# Shaping a nanobody against a PqqD family protein

This site on a PqqD family protein from Eubacteriales poses a mixed chemical problem. An exposed strand offers backbone hydrogen bonds, while the neighboring helices set greasy side chains among lysines and glutamates. A binder has to fit both the oily and the charged parts.

Target sequence: MKYTKTISIDSLVRRAEYIDAADLNGEKVMMNLDKGRYFALNEVGSRIWDMMDRPLTVRDIVDAMTREYEIDEQSCAKEVLAFLGKMYDEELISVG

Starting nanobody: EVQLVESGGGLVQAGGSLRLSCVASGITLGSNTLAWYRQPPGNERDWVATILGFATMYADSVKGRFTVSRDNAKNTLYLQMNSLEPEDTATYYCWDEDYDIWGQGTLVTVSS

The two are predicted to dock like this:
């Protein structure tokens, strides 16, 4: 499907403005009211969300995650790209 | 060969609970993007929930009532369904987005 914007390792990402998030036992919960969906981030996803307080590249996120967690770069990049793609589809982040 | 097999469906009274299972074989679930969909009688298949390595997502209609999880030791995806309503009656399917593979479905019937 070529109608969805593709996020790549060099994409600049940032969390969208005015997203309300609540913390529940190390997880963040937020909603997209326009789409009638909500998103629950586990501890790792919450860490990535916190990084996106200011614009950064996907590569920056992957580099940080491979330093903080026991995960190889290729697996990390796959999971981060999948995660950010879903967040973008739900309008929780912007891509610069 | 990769296969997903759902189980746990059945007849339940409104307000009740069920847990659906989706057992994968031929792959390790790992952090694949996995989802539950449901098809109410005479209707199209509707998205219910998705689980990623870092997040879960839910349709608003099941918010707070349904929980998706996975147990990698058992290579199984779960859907815990609480506070069931007659509108939850449907055939429930699991889907592995990474492999684009669907299970056969399990029927849930919620009586009023």
């Amino acid at each position: 499907m070529k109608y969805t914007k593709t996020i790549s390792i060099d994409s600049l990402v940032r969390r969208a403005e005015y997203i309300d998030a609540a913390d529940l036992n190390g997880e963040k919960v937020m909603m997209n009211l326009d789409k009638g969906r909500y998103f629950a981030l586990n501890e790792v996803g919450s860490r990535i969300w916190d990084m996106m307080d200011r614009p950064l590249t996907v590569r920056d996120i992957v580099d940080a995650m491979t330093r903080e967690y026991e995960i190889d770069e290729q697996s990390c990049a796959k999971e981060v790209l999948a995660f950010l793609g879903k967040m973008y589809d739900e309008e929780l982040i912007s891509v610069g | 060969e990769v296969q997903l097999v759902e189980s746990g469906g059945g007849l339940v009274q409104a307000g009740g609970s069920l847990r659906l299972s989706c057992v994968a074989s031929g792959i390790t679930l790992g952090s694949n993007t996995l989802a539950w969909y449901r098809q109410p009688p005479g209707n199209e298949r509707d998205w219910v929930a998705t689980i990623l390595g870092f997040a879960t997502m839910y349709a608003d209609s099941v918010k707070g009532r349904f929980t998706v999880s996975r147990d990698n030791a058992k290579n199984t995806l779960y859907l815990q369904m609480n506070s069931l309503e007659p509108e939850d009656t449907a055939t429930y399917y699991c889907w592995d987005e990474d492999y684009d593979i669907w299970g056969q479905g399990t029927l849930v019937t919620v009586s009023s």

Residues are numbered sequentially along each chain, without an antibody numbering scheme. All structures and binding effects here are computed estimates, untested by experiment.

The nanobody's CDR2 loop initially runs along the target's strand, with CDR1 and CDR3 beside a helix. Each variant alters the incumbent, the best nanobody so far, and is compared with it.

## 1. Ser31 to Ile and Gly53 to Pro

Problem: Ser31 in CDR1 hydrogen-bonds to target Glu79, and the backbone of Gly53 in CDR2 to target Asn42. What happens with Ile and Pro in their places?

Solution: The pair is predicted to boost binding greatly and becomes the incumbent. Both hydrogen bonds go, as does binder Asp98's salt bridge to target Lys78. Instead, Ile31 lies against the target's Lys78 and Glu79, and Pro53 against its Glu79 and Ala82. Nonpolar packing and a stiffer loop may both contribute, but their shares are unknown.

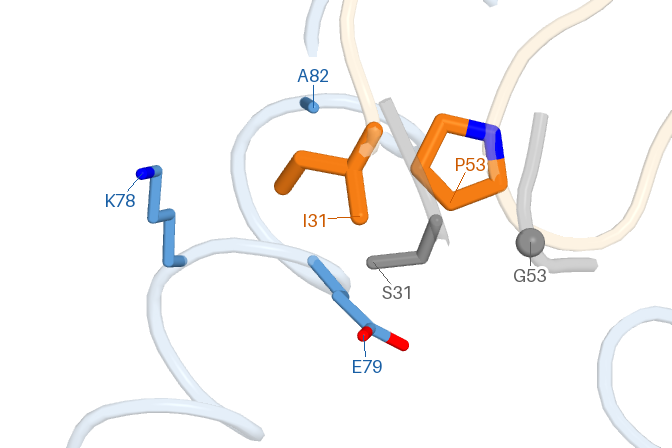
Ser31 to Ile and Gly53 to Pro near target Lys78, Glu79 and Ala82, with old side chains gray, new ones orange and target residues blue. Here and below, any dashes link polar atoms that lie close in one sampled model; only those that persist from model to model count as bonds in the text.

## 2. Leu52 to Met

Problem: Leu52 in CDR2 rests against target Lys86. How does flexible Met compare?

Solution: It is expected to hurt badly. Met still meets Lys86, while neighboring Pro53 trades target Ala82 for a backbone hydrogen bond to Asn42. Met may pay for its flexibility without reaching anything new.

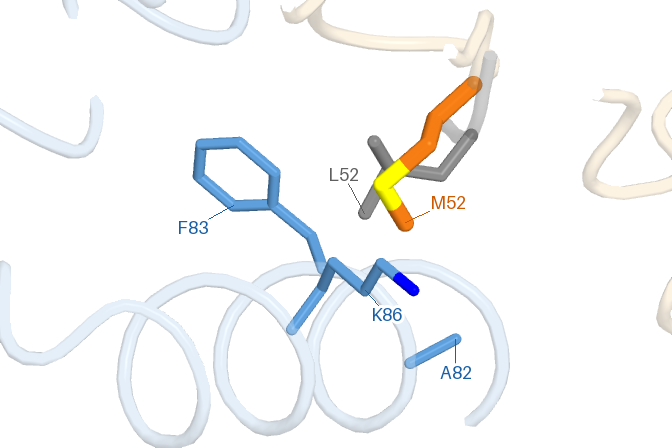
Leu52 to Met beside target Ala82, Phe83 and Lys86.

## 3. Leu52 to Ala

Problem: Can little Ala take over Leu52's contact with target Lys86?

Solution: The variant is inferior by the score. Ala still touches Lys86 but probably buries less surface. Binder Glu97 also ends up near target Asp89, pairing like charges.

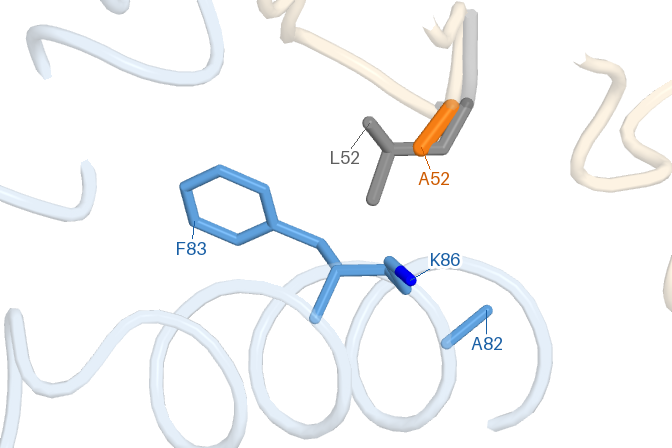
Leu52 to Ala with target Ala82, Phe83 and Lys86.

## 4. Ile31 to Leu

Problem: Ile31 covers target Lys78 and Glu79. Is its isomer Leu interchangeable with it?

Solution: The swap is predicted to diminish binding sharply. Leu keeps only Glu79, and Pro53 leaves target Ala82. Ile branches at the beta carbon, next to the backbone, which may suit this helix face better.

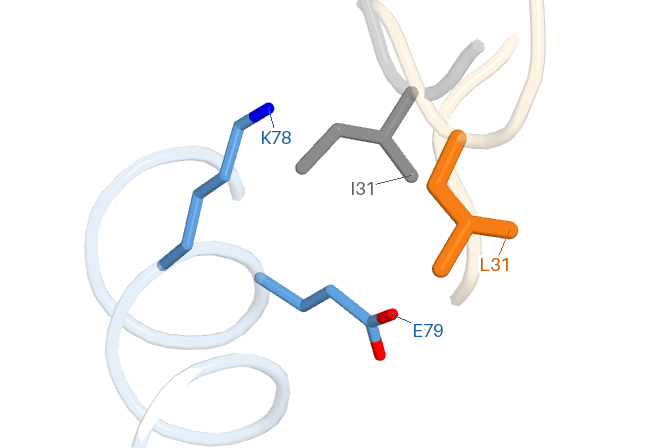
Ile31 to Leu against target Lys78 and Glu79.

## 5. Phe54 to Leu

Problem: Phe54 in CDR2 fills a pocket of target Val44, Gly45, Ile48, Glu79, Val80 and Phe83, and its backbone bonds to Asn42. What does Leu do here?

Solution: Leu is far inferior by the score. The backbone bond survives, but the side chain meets only Val44 and Phe83, apparently leaving the pocket underfilled.

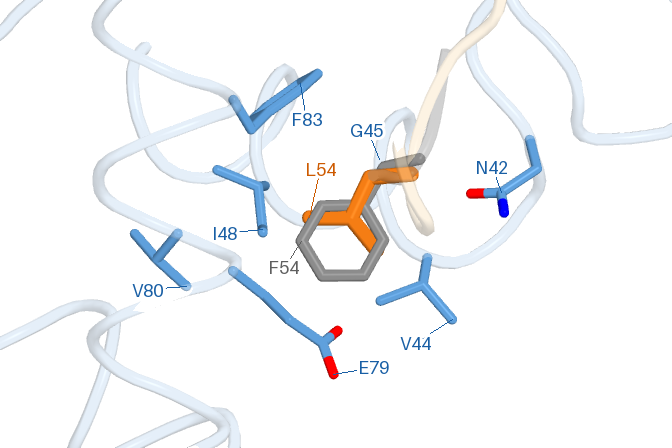
Phe54 to Leu among target Asn42, Val44, Gly45, Ile48, Glu79, Val80 and Phe83.

## 6. Phe54 to Val

Problem: How does compact Val fare in the pocket that Phe54 occupies?

Solution: It is expected to hurt considerably. Val touches the target's Val44, Gly45 and Phe83 but misses Ile48, Glu79 and Val80, probably for lack of reach.

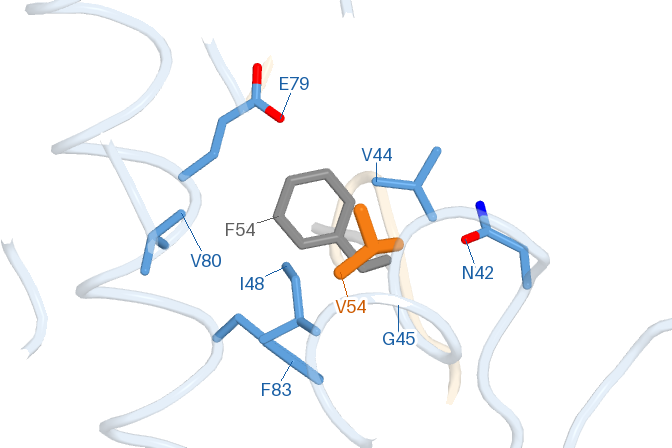
Phe54 to Val, with target Val44, Gly45, Ile48 and Phe83.

## 7. Phe54 to Gln

Problem: Phe54's pocket includes the acidic target Glu79. Would polar Gln suit it?

Solution: Predicted binding diminishes steeply. Gln does hydrogen-bond to Glu79, but loses target Ile48 and Val80. One polar bond seems poor compensation for a buried ring.

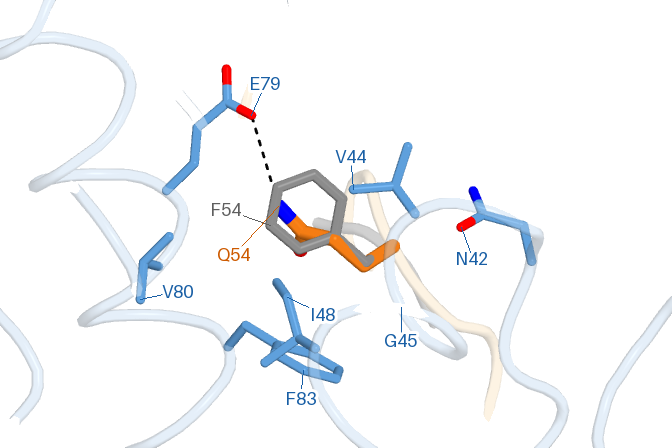
Phe54 to Gln near target Val44, Ile48, Glu79, Val80 and Phe83.

## 8. Ile31 to Arg and Pro53 to Asn

Problem: Ile31 and Pro53 both lean on target Glu79. What if Arg and Asn offer it polar partners?

Solution: Together they are expected to hurt greatly. Arg31 forms a salt bridge and Asn53 a hydrogen bond with Glu79, but their positions lose contact with target Lys78 and Ala82. Water competes for such polar bonds, which may limit their worth. Neither change can be blamed alone.

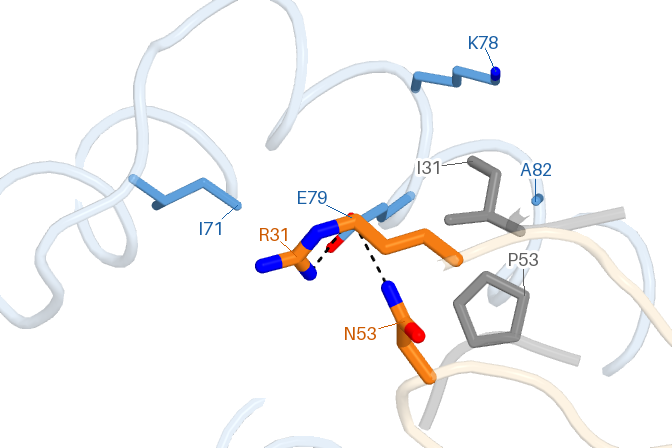
Ile31 to Arg and Pro53 to Asn by target Lys78, Glu79 and Ala82.

## 9. Thr50 to Ser

Problem: Thr50 in CDR2 only grazes target Lys86. Does shrinking it to Ser matter?

Solution: The score is about level, so the incumbent stays. Ser has no lasting target contact, suggesting that Thr's methyl group adds little.

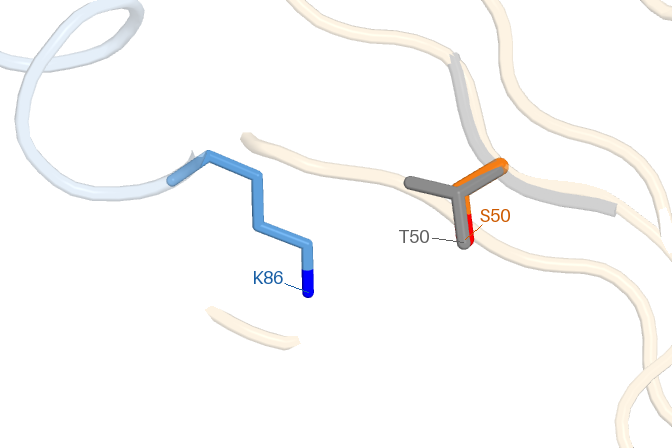
Thr50 to Ser near target Lys86.

## 10. Ile31 to Phe

Problem: Ile31 spans target Lys78 and Glu79. How does aromatic Phe sit there?

Solution: This variant is much inferior by the score. Like Leu, Phe keeps Glu79 and loses Lys78, suggesting that shape matters more than greasiness here.

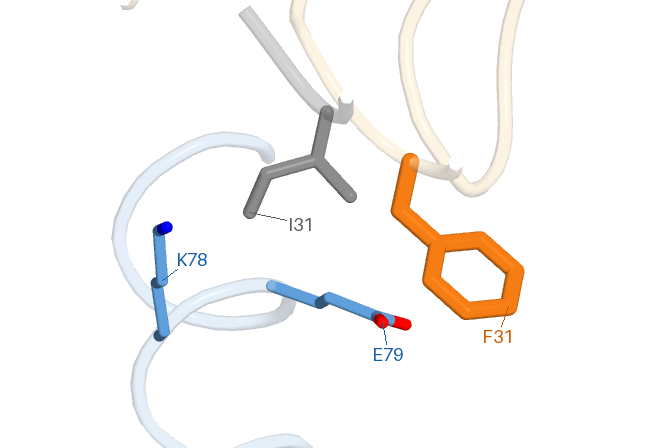
Ile31 to Phe alongside target Lys78 and Glu79.

## 11. Pro53 to Arg

Problem: Pro53 nestles against target Glu79 and Ala82. What does Arg's positive charge bring?

Solution: Arg is predicted to diminish binding substantially. It gains a salt bridge to Glu79 and a backbone bond to target Asn42, yet gives up Ala82. Proline's compact fit or rigidity appears more valuable.

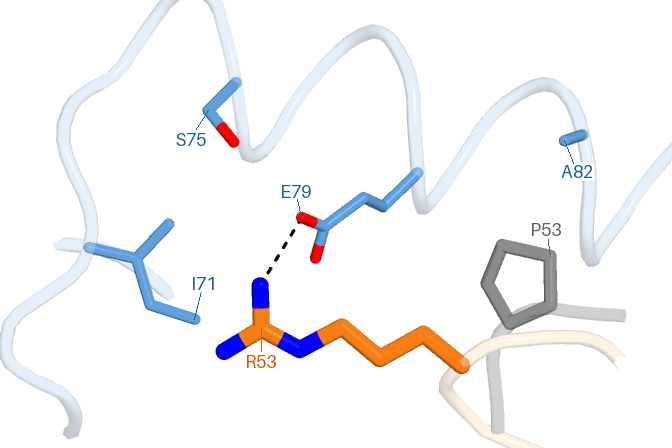
Pro53 to Arg with target Ile71, Ser75, Glu79 and Ala82.

## 12. Met57 to Phe

Problem: Met57 in CDR2 lies across target Phe39, Lys86 and Glu90. What follows from putting Phe there?

Solution: The change is expected to hurt heavily. Phe keeps those partners and adds target Leu92, but binder Glu97 loses its salt bridge to Lys86, and Pro53 its contact with Ala82. The rigid ring may force the interface to adjust.

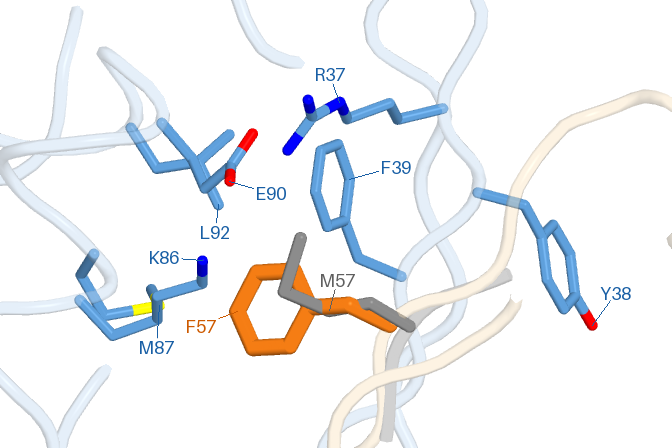
Met57 to Phe amid target Phe39, Lys86, Glu90 and Leu92.

## 13. Pro53 to Leu

Problem: Can another nonpolar residue, Leu, stand in for Pro53 against target Glu79 and Ala82?

Solution: By the score, Leu is greatly inferior. It keeps Glu79 but loses Ala82, and binder Ile31 slips off target Lys78. This again points to proline's shape or backbone restraint.

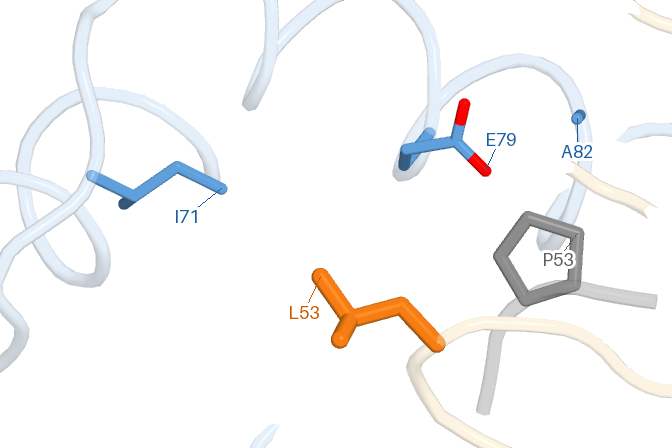
Pro53 to Leu next to target Ile71, Glu79 and Ala82.

## 14. Leu29 to Phe

Problem: Leu29 in CDR1 makes no persistent contact with the target. Does Phe there make a difference?

Solution: It is expected to help, and the variant becomes the incumbent. Phe has no stable target contact either, so contacts don't explain the gain. It might support CDR1 from within.

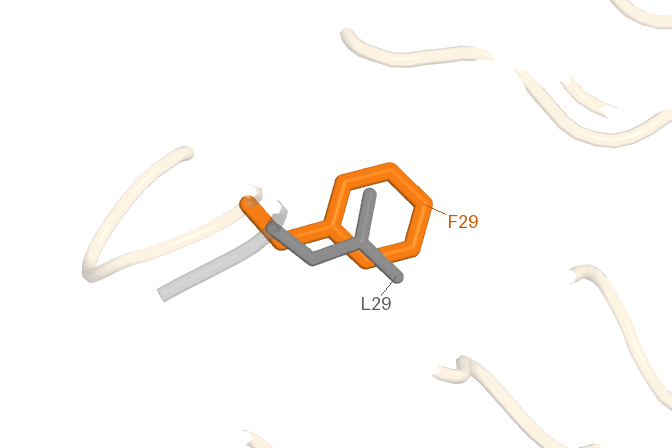
Leu29 to Phe, with no target residue near enough to draw.

## 15. Phe54 to Ile

Problem: Phe54 reaches target Ile48 and Val80 within its pocket. How does Ile compare?

Solution: A large drop in binding is predicted. Ile touches only the target's Val44, Gly45 and Phe83 and keeps the Asn42 backbone bond. Like Leu, Val and Gln, it seems unable to fill the ring's space.

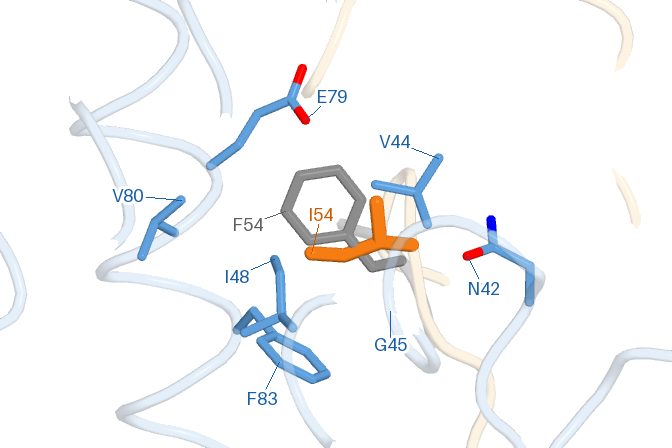
Phe54 to Ile, surrounded by target Val44, Gly45, Ile48, Val80 and Phe83.

## 16. Leu52 to Met and Ala55 to Tyr

Problem: In CDR2, Leu52 touches target Lys86 and Ala55 touches target Phe83. What do Met and Tyr do together?

Solution: The pair is far inferior by the score, and the modeled complex is too uncertain to assign contacts. Tyr may be too bulky, but Met52 already fared badly alone, so Tyr's role is unresolved.

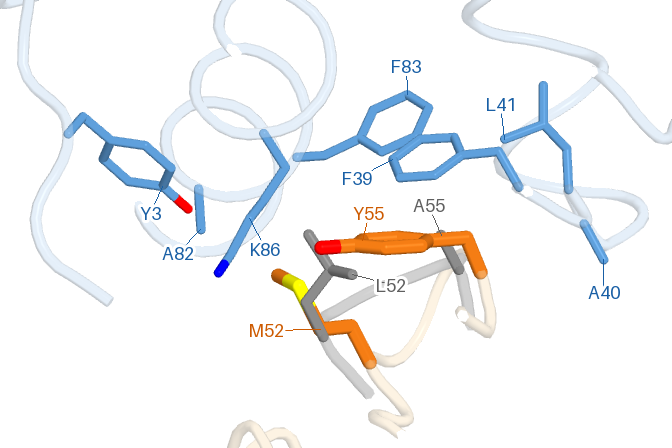
Leu52 to Met and Ala55 to Tyr near target Phe39, Leu41, Phe83 and Lys86.

## 17. Leu52 to Trp

Problem: Leu52's only steady partner is target Lys86. What happens with the much larger Trp?

Solution: Trp is predicted to boost binding and joins the incumbent. It contacts the target's Phe39, Phe83 and Lys86 and hydrogen-bonds to the Phe83 backbone. Binder Thr33 now touches Lys86 while Met57 releases it. A broad ring with an NH donor likely supplies what Leu, Met and Ala cannot.

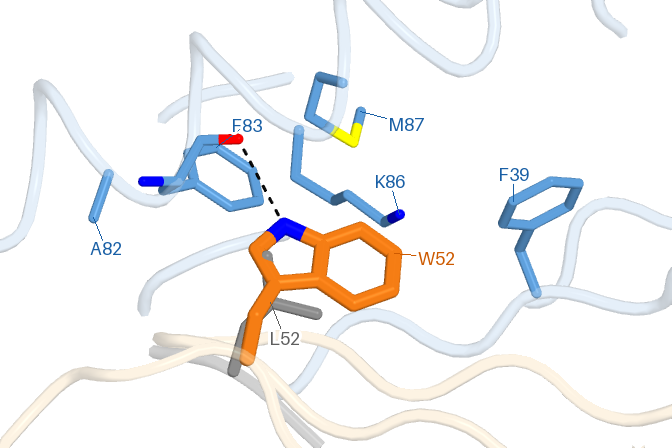
Leu52 to Trp among target Phe39, Phe83 and Lys86.

## 18. Ile31 to Val and Thr33 to Val

Problem: In CDR1, Ile31 meets target Lys78 and Glu79, and Thr33 meets target Lys86. How do two valines compare?

Solution: Predicted binding is essentially unchanged, and the incumbent stands. Both keep their partners, and Val31 adds target Ala82. Preserved beta branching may explain the tolerance, though the two effects could also cancel.

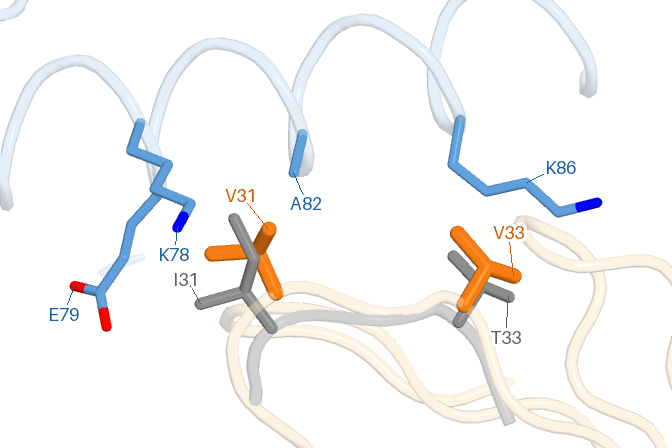
Ile31 to Val and Thr33 to Val with target Lys78, Glu79, Ala82 and Lys86.

## 19. Ala55 to Arg

Problem: Ala55 sits against target Phe83. What is the effect of long, charged Arg?

Solution: It is expected to hurt severely, and no reliable binding arrangement emerges. With Tyr also part of a poor variant, room here seems limited, though the model cannot establish a clash.

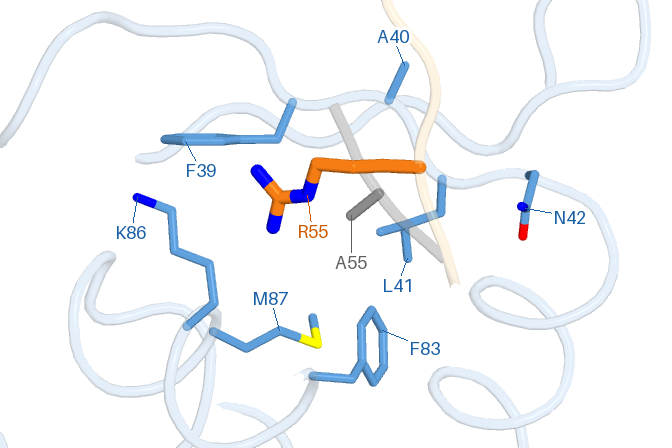
Ala55 to Arg by target Phe39, Leu41, Phe83 and Lys86.

## What this target wants

The best design carries Leu29 to Phe, Ser31 to Ile, Leu52 to Trp and Gly53 to Pro. It is far superior to the start by the score, with a confidently modeled interface.

Final nanobody: EVQLVESGGGLVQAGGSLRLSCVASGITFGINTLAWYRQPPGNERDWVATIWPFATMYADSVKGRFTVSRDNAKNTLYLQMNSLEPEDTATYYCWDEDYDIWGQGTLVTVSS

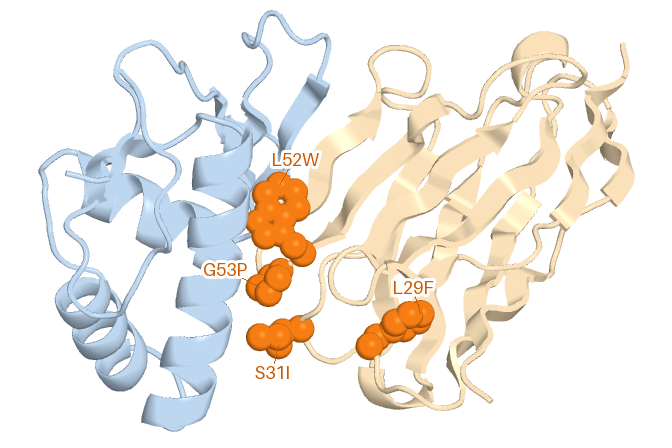
The final complex, with the target pale blue, the binder pale orange and side chains that differ from the start as orange spheres.

The predictions favor an interface centered on CDR2. The backbones of binder Phe54, Thr56, Tyr58 and framework Asp60 pair with target Asn42, Ala40, Tyr38 and Gly36. Position 54 wants Phe in the pocket between the helices, and 52 wants Trp against target Phe39, Phe83 and Lys86. Around them, the models prefer Pro at 53, small Ala at 55, flexible Met at 57 and beta-branched Ile, or possibly Val, at 31. Binder Glu97 keeps its salt bridge to target Lys86, and Phe29 is favored without any steady target contact.

The predictions argue against smaller residues at 54, bulk at 55, Phe at 57, Met or Ala at 52, Leu or Phe at 31, and trading snug packing for polar bonds to target Glu79.